The binder covered a patch on a heavy-metal-associated domain-containing protein from Bacillaceae, where a helix bearing charged side chains and a tyrosine runs into a loop with a tryptophan, and then into a strand.

The target's sequence was: MLTHKLSIQNIQEEDEKKIREALYDVWGVRDVELNTETGEATISYNEQSGSIQDFQQAIIDLGYEANKLEE

The starting design, a 74-residue minibinder, was: SNLLGISERDYREAVRLAARNIRIHRVAYRALGEEFARRAALLVGYSRPSPGDLEEFRRLAERYPELREAARRL

This is the structural model for those sequences.
């Protein structure tokens, strides 16, 4: 089980549901914490099936810019 | 929480199926919620996919209207 962070640009509070749905669509996602004020998402996941690239791509596919954070 | 009136046995079986099949996971998560996804994530990698997993899920889903509707996308 790993935890990683993404920075998502230009999100609003009404975007939270679709962002959470997109992240939970990734196989192996356990928990998502999203701060809509800062755009920071913290994702806990099963590393046997999930990777940070999968989460980033899911957000990009919605039309947002998303960057991996090194922490 | 049992929002669909799903039995505990059927819920656990759906979790196991979702842990073995990404298509089942995506359909079931949207009907059953984030707690379901959390439970399934713990089981990913513990057993191999089975050829009958999709059909088994469809049969389970027929017993629950909202899950049946979600399963139409399989």
């Amino acid at each position: 089980m790993l935890t990683h962070k993404l920075s998502i640009q230009n999100i609003q509070e009404e975007d939270e549901k679709k962002i959470r749905e997109a992240l939970y669509d990734v196989w192996g996602v356990r928990d998502v914490e999203l701060n809509t004020e800062t755009g920071e998402a913290t994702i806990s996941y099963n590393e046997q099936s999930g990777s940070i690239q999968d989460f980033q791509q899911a957000i990009i596919d919605l039309g947002y810019e998303a960057n991996k954070l090194e922490e | 929480s049992n929002l669909l009136g799903i039995s505990e046995r059927d819920y656990r079986e759906a979790v196991r199926l979702a842990a073995r099949n990404i298509r089942i996971h995506r359909v079931a998560y949207r009907a059953l919620g984030e707690e379901f996804a959390r439970r399934a994530a713990l089981l990913v990698g513990y057993s191999r996919p089975s050829p009958g997993d999709l059909e088994e899920f469809r049969r389970l889903a027929e017993r629950y209207p909202e899950l049946r509707e979600a399963a139409r996308r399989l």

However plausible they sound, all the structures and binding effects here were predicted, never measured.

At the outset, the binder's second helix lay against the target's E21, Y24 and D25, and its third helix reached from target R20 to the strand residues R30 and D31. Binder residues A18, I22, H25 and V44 gathered around the target's W27. Each step was made on the best design so far, the incumbent, and ranked against it.

## Step 1: Y29H and E34I

In terms of predicted binding, Y29H with E34I was a step backward. Binder Y29 had rested against target E21 and Y24, while E34 paired with target R20 and also touched Y24. The variant could not be placed reliably. A smaller ring or a lost charge might have been responsible, but the two were not separated.

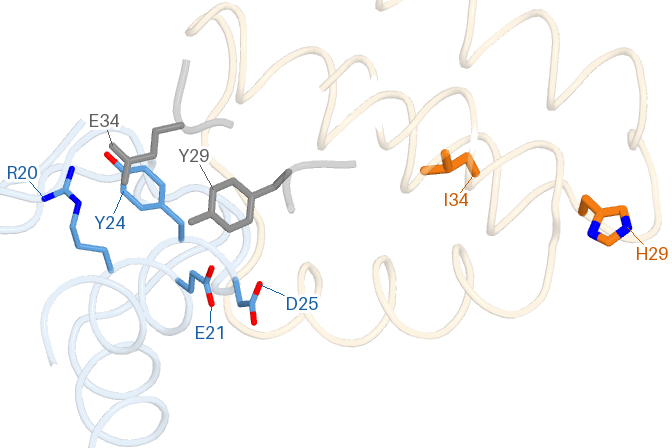
Y29H and E34I, overlaid on the earlier pose, with old side chains gray, new ones orange, and target R20, E21, Y24 and D25 blue. Throughout, dashed lines are the polar contacts of just the one model drawn; the description keeps to bonds found in a majority of the models.

## Step 2: Y46R

Judged against the incumbent, the Y46R variant's modelled hold was looser. This binder loop tyrosine had no steady contact with the target, so the contacts do not explain the loss.

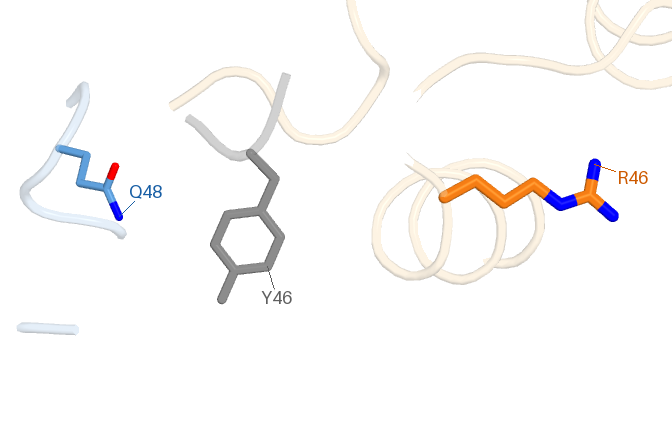
Y46R, overlaid on the earlier pose, near target Q48.

## Step 3: N21V

N21V rendered the binder less potent in the prediction. The asparagine, in the loop before the second helix, only grazed target W27. Asparagine adopts backbone angles that branched valine resists, so the cost may have lain in the shape of the turn.

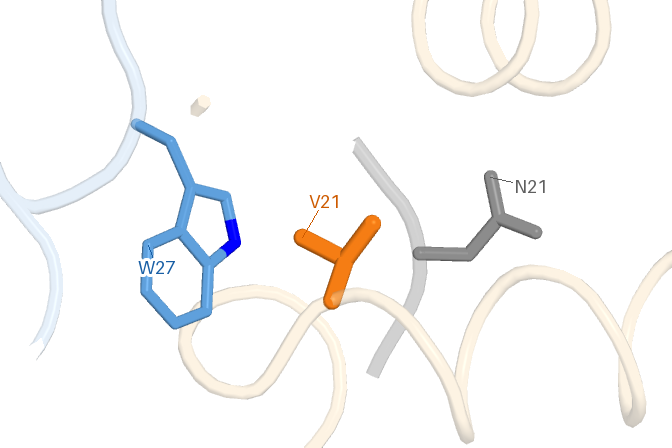
N21V beside target W27.

## Step 4: Y29M and V44Y

For computed binding, Y29M with V44Y was a setback. Methionine removed the ring lying against target E21 and Y24. Tyrosine added bulk where the binder's V44 nestled against target W27 and made a backbone hydrogen bond to target N46. Either could have spoiled the fit.

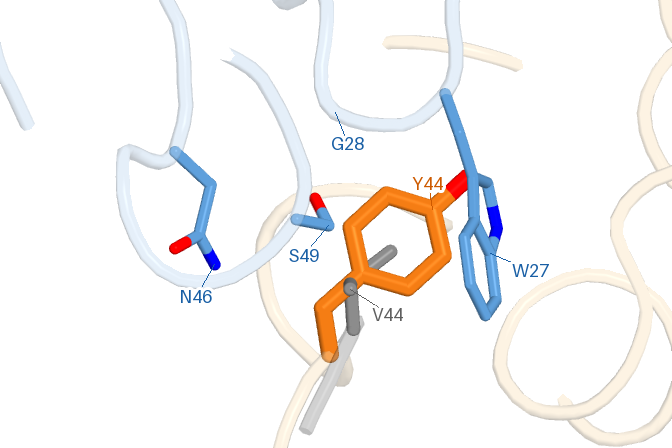
V44Y among target W27, G28, N46 and S49.

## Step 5: R38V

The R38V variant's predicted grip was weaker than the incumbent's. From the third helix, R38 had lain along target R30 and formed a salt bridge with target D31. Short, neutral valine presumably could do neither. The starting design remained the incumbent.

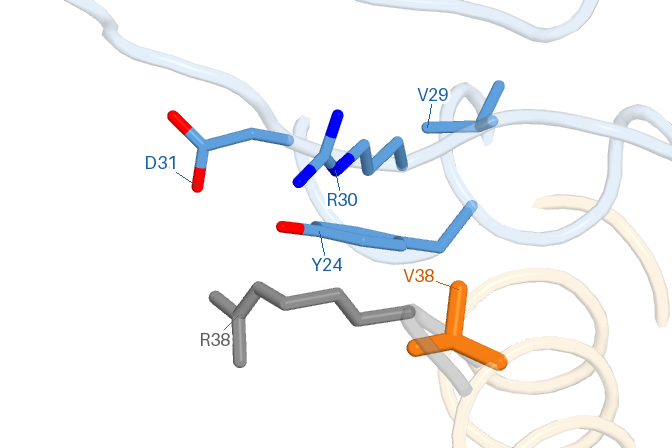
R38V, overlaid on the earlier pose, with target Y24, V29, R30 and D31.

## Step 6: Y29R and L42M

Y29R with L42M made the binder more potent in the model, and both were carried forward. Like the tyrosine, R29 leaned on target Y24, but it added salt bridges to target E21 and D25 and hydrogen bonds to the backbone of E21 and Y24. M42 gave up the leucine's contact with target R30, and binder R26 eased away from D25. Arginine's long stem and positive tip suit an aromatic ring flanked by acids, making it the likelier contributor, though it was not tested alone.

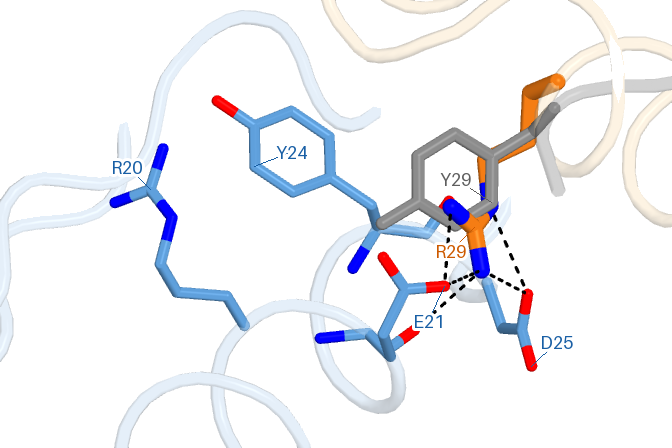
Y29R with target R20, E21, Y24 and D25.

## Step 7: R30I and R38M

In terms of expected binding, R30I with R38M was a long way back from the new incumbent. The binder's R30 had paired with target D25. R38 had paired with target D31, besides lying along the target's R30 and hydrogen bonding to its backbone. Both replacements were uncharged, and their shares of the loss could not be told apart.

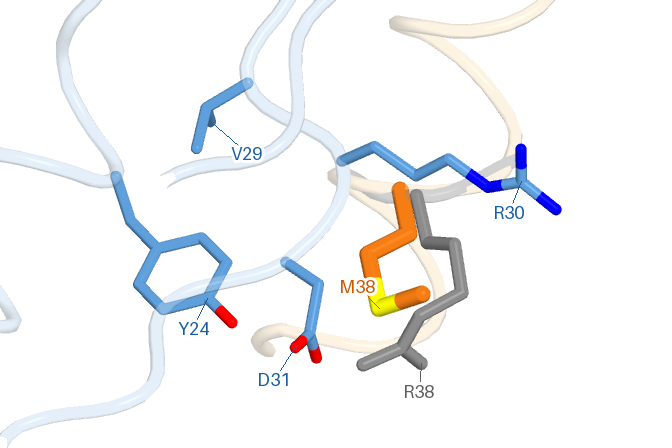
R38M, overlaid on the earlier pose, with target Y24, V29, R30 and D31.

## Step 8: N21L

Against the incumbent, the N21L variant's computed hold was far looser. A second hydrophobic residue had now fared poorly here. The asparagine's faint contact with target W27 hardly accounts for that, which again suggested a role in the binder's turn.

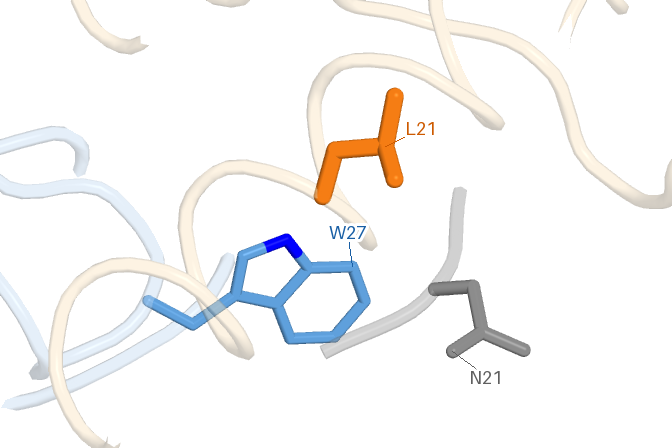
N21L, overlaid on the earlier pose, beside target W27.

## Step 9: E34W

E34W left the binder far less potent, by prediction. The glutamate had bridged to target R20 while resting on target Y24, and the tryptophan variant found no dependable placement. As with isoleucine earlier, a hydrophobic side chain probably could not stand in for that charge pair.

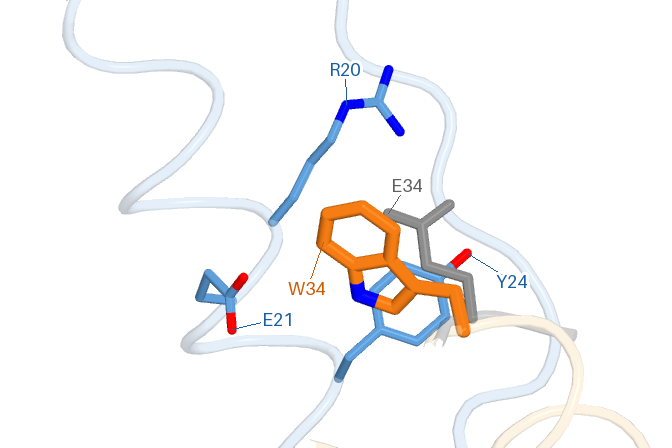
E34W with target R20, E21 and Y24.

## Step 10: H25R and M42A

For modelled binding, H25R with M42A was a large step backward. Binder H25 had hydrogen bonded to the backbone of target Y24 and pressed against target W27, a spot that may suit a compact polar ring better than a long arginine. M42 had no steady partner, so suspicion fell on H25R, without proof.

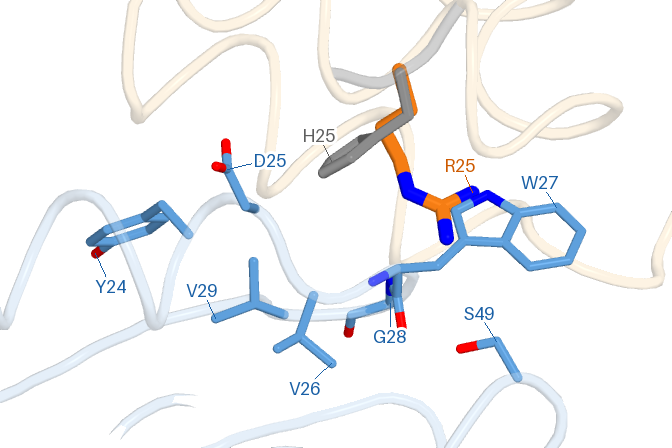
H25R, overlaid on the earlier pose, with target Y24 through V29 and S49.

## Step 11: R26M

The R26M variant's predicted hold was much looser than the incumbent's. By this point binder R26 only brushed target D25, too little to explain the drop. A positive charge near that acid may have mattered even without close contact.

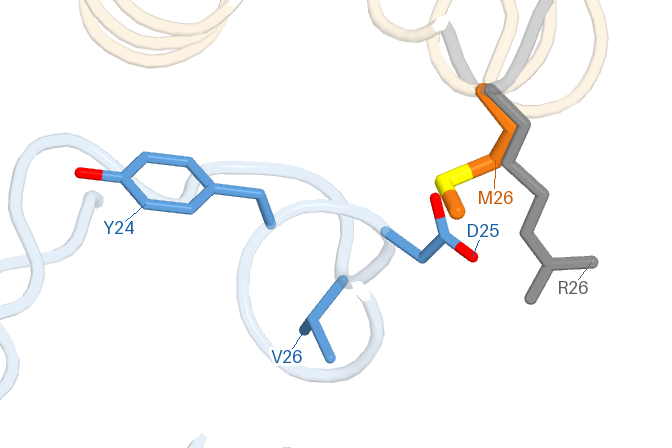
R26M, overlaid on the earlier pose, with target Y24, D25 and V26.

## Step 12: A41F

A41F sharply reduced the binder's expected potency. The alanine had sat close against target G28 and R30, with a backbone hydrogen bond to target N46. Where a helix approaches a glycine so closely, there is probably room for a methyl group but none for a phenyl ring.

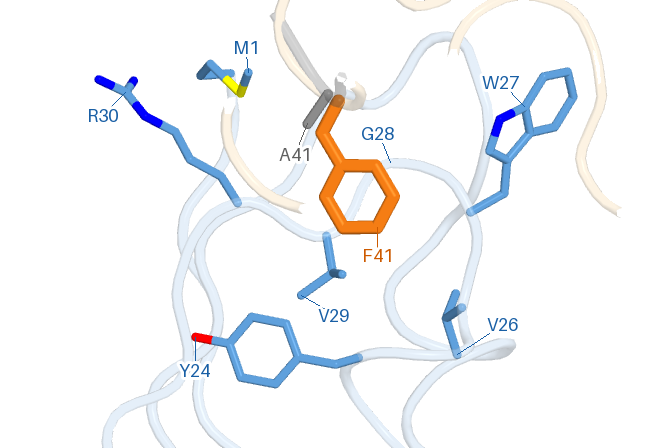
A41F, overlaid on the earlier pose, with target residues including W27, G28, V29 and R30.

## Step 13: I22P

In terms of predicted binding, I22P was a large improvement, and it joined the incumbent. Proline kept the isoleucine's contact with target W27. Nearby, binder H25 gained a hydrogen bond to the backbone of target V26, and both H25 and R26 settled against target D25, although R29 lost its bond to the backbone of target E21. Proline often suits the start of a helix, and here it may have steadied the second helix against the target's loop.

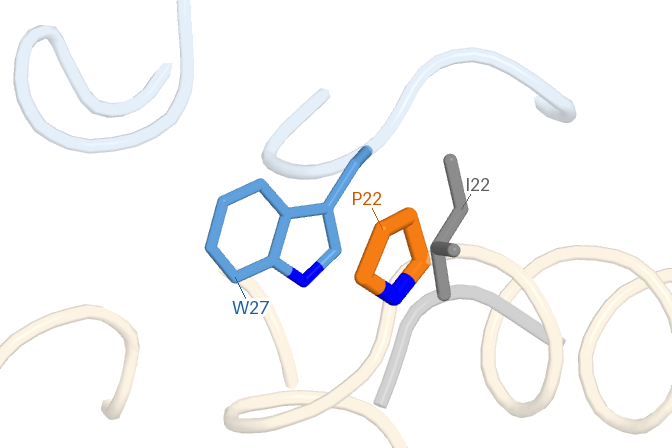
I22P beside target W27.

## Step 14: R30N

Judged against that incumbent, the R30N variant's modelled grip was far weaker. The binder's arginine had formed a salt bridge with target D25, which neutral asparagine cannot make. That may have contributed, but with no trustworthy pose for the variant, the cause stayed uncertain.

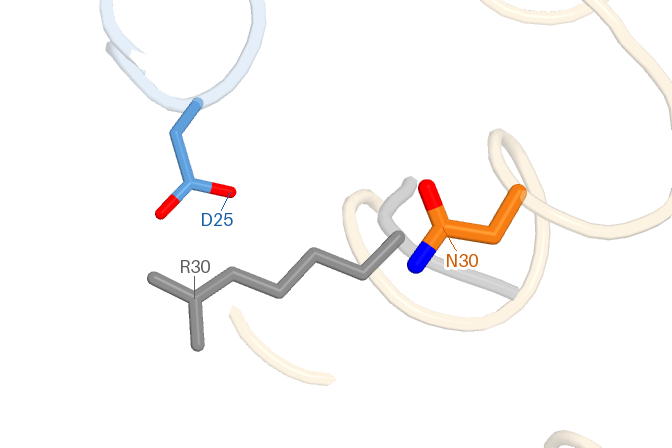
Binder R30N near target D25.

## Step 15: R30P and M42E

R30P with M42E rendered the binder more potent in the computation, and both were kept. P30 only skimmed target E21 and D25, giving up the salt bridge, and binder R26 lost its packing against D25. Meanwhile E42 formed a salt bridge with the target's R30, where methionine had merely grazed target M1. So the binder's arginine at 30 was dispensable in this setting. The new bridge may have compensated, or proline may have shaped the helix in a way asparagine did not.

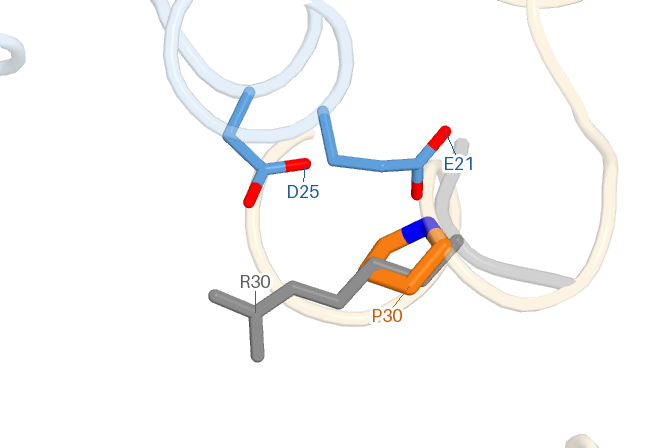
Binder R30P near target E21 and D25.

## Step 16: R29H and A41T

For expected binding, R29H with A41T was a major setback. Histidine, shorter and mostly neutral, was unlikely to preserve R29's bridges to target E21 and D25. Threonine put a branched side chain in the alanine's close fit against target G28 and R30. Either or both could have done the damage.

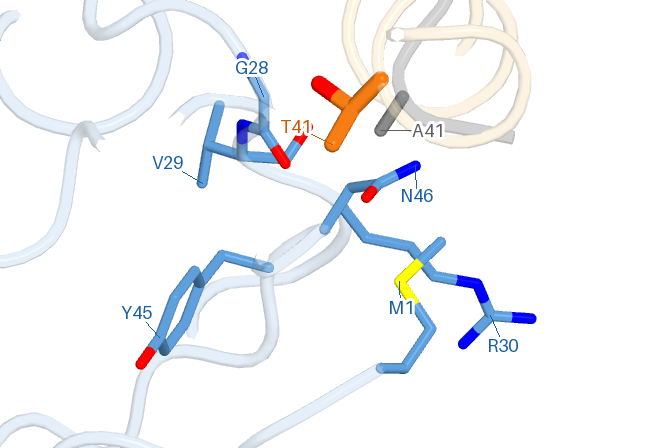
A41T, overlaid on the earlier pose, with target residues including G28, R30 and N46.

## Step 17: E42Y

Compared with the incumbent, the E42Y variant's predicted hold was far looser. The salt bridge to target R30 disappeared, and tyrosine found no lasting contact in its place. This single substitution supported the idea that the negative charge at binder position 42 was useful.

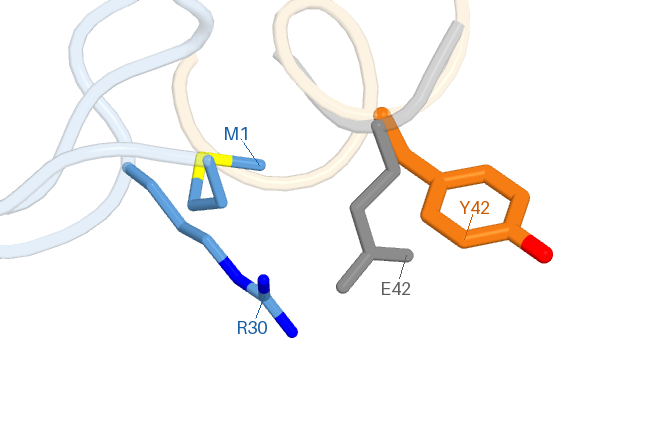
E42Y with target M1 and R30.

## The resulting design

The best design overall came from step 15. It carried I22P, Y29R, R30P and L42E relative to the start, ranked far above it in predicted binding, and had a confidently modelled interface.

Its sequence was: SNLLGISERDYREAVRLAARNPRIHRVARPALGEEFARRAAELVGYSRPSPGDLEEFRRLAERYPELREAARRL

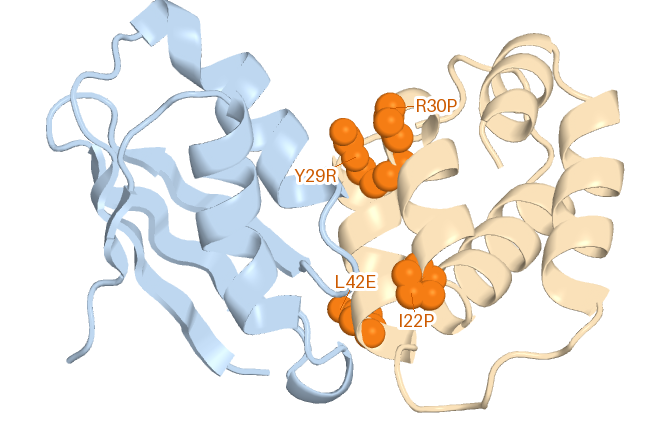
The final complex, with the target pale blue, the binder pale orange, and side chains that differ from the start as orange spheres.

## What this target wants

Around the target's W27 loop, the predictions favored a close fit of compact binder residues: proline at 22, histidine at 25 bonding to the target's backbone, alanine at 41 and valine at 44, with A18 adding a backbone hydrogen bond. On either side they favored complementary charges. Arginine at 29 met target E21 and D25, glutamate at 34 met target R20, arginine at 38 met target D31, and glutamate at 42 met target R30.

The predictions disfavored trading those charges for hydrophobic or aromatic side chains, and adding bulk at 41. They also favored keeping the binder's N21, R26 and Y46, a reminder that a residue with little target contact is not necessarily free to change.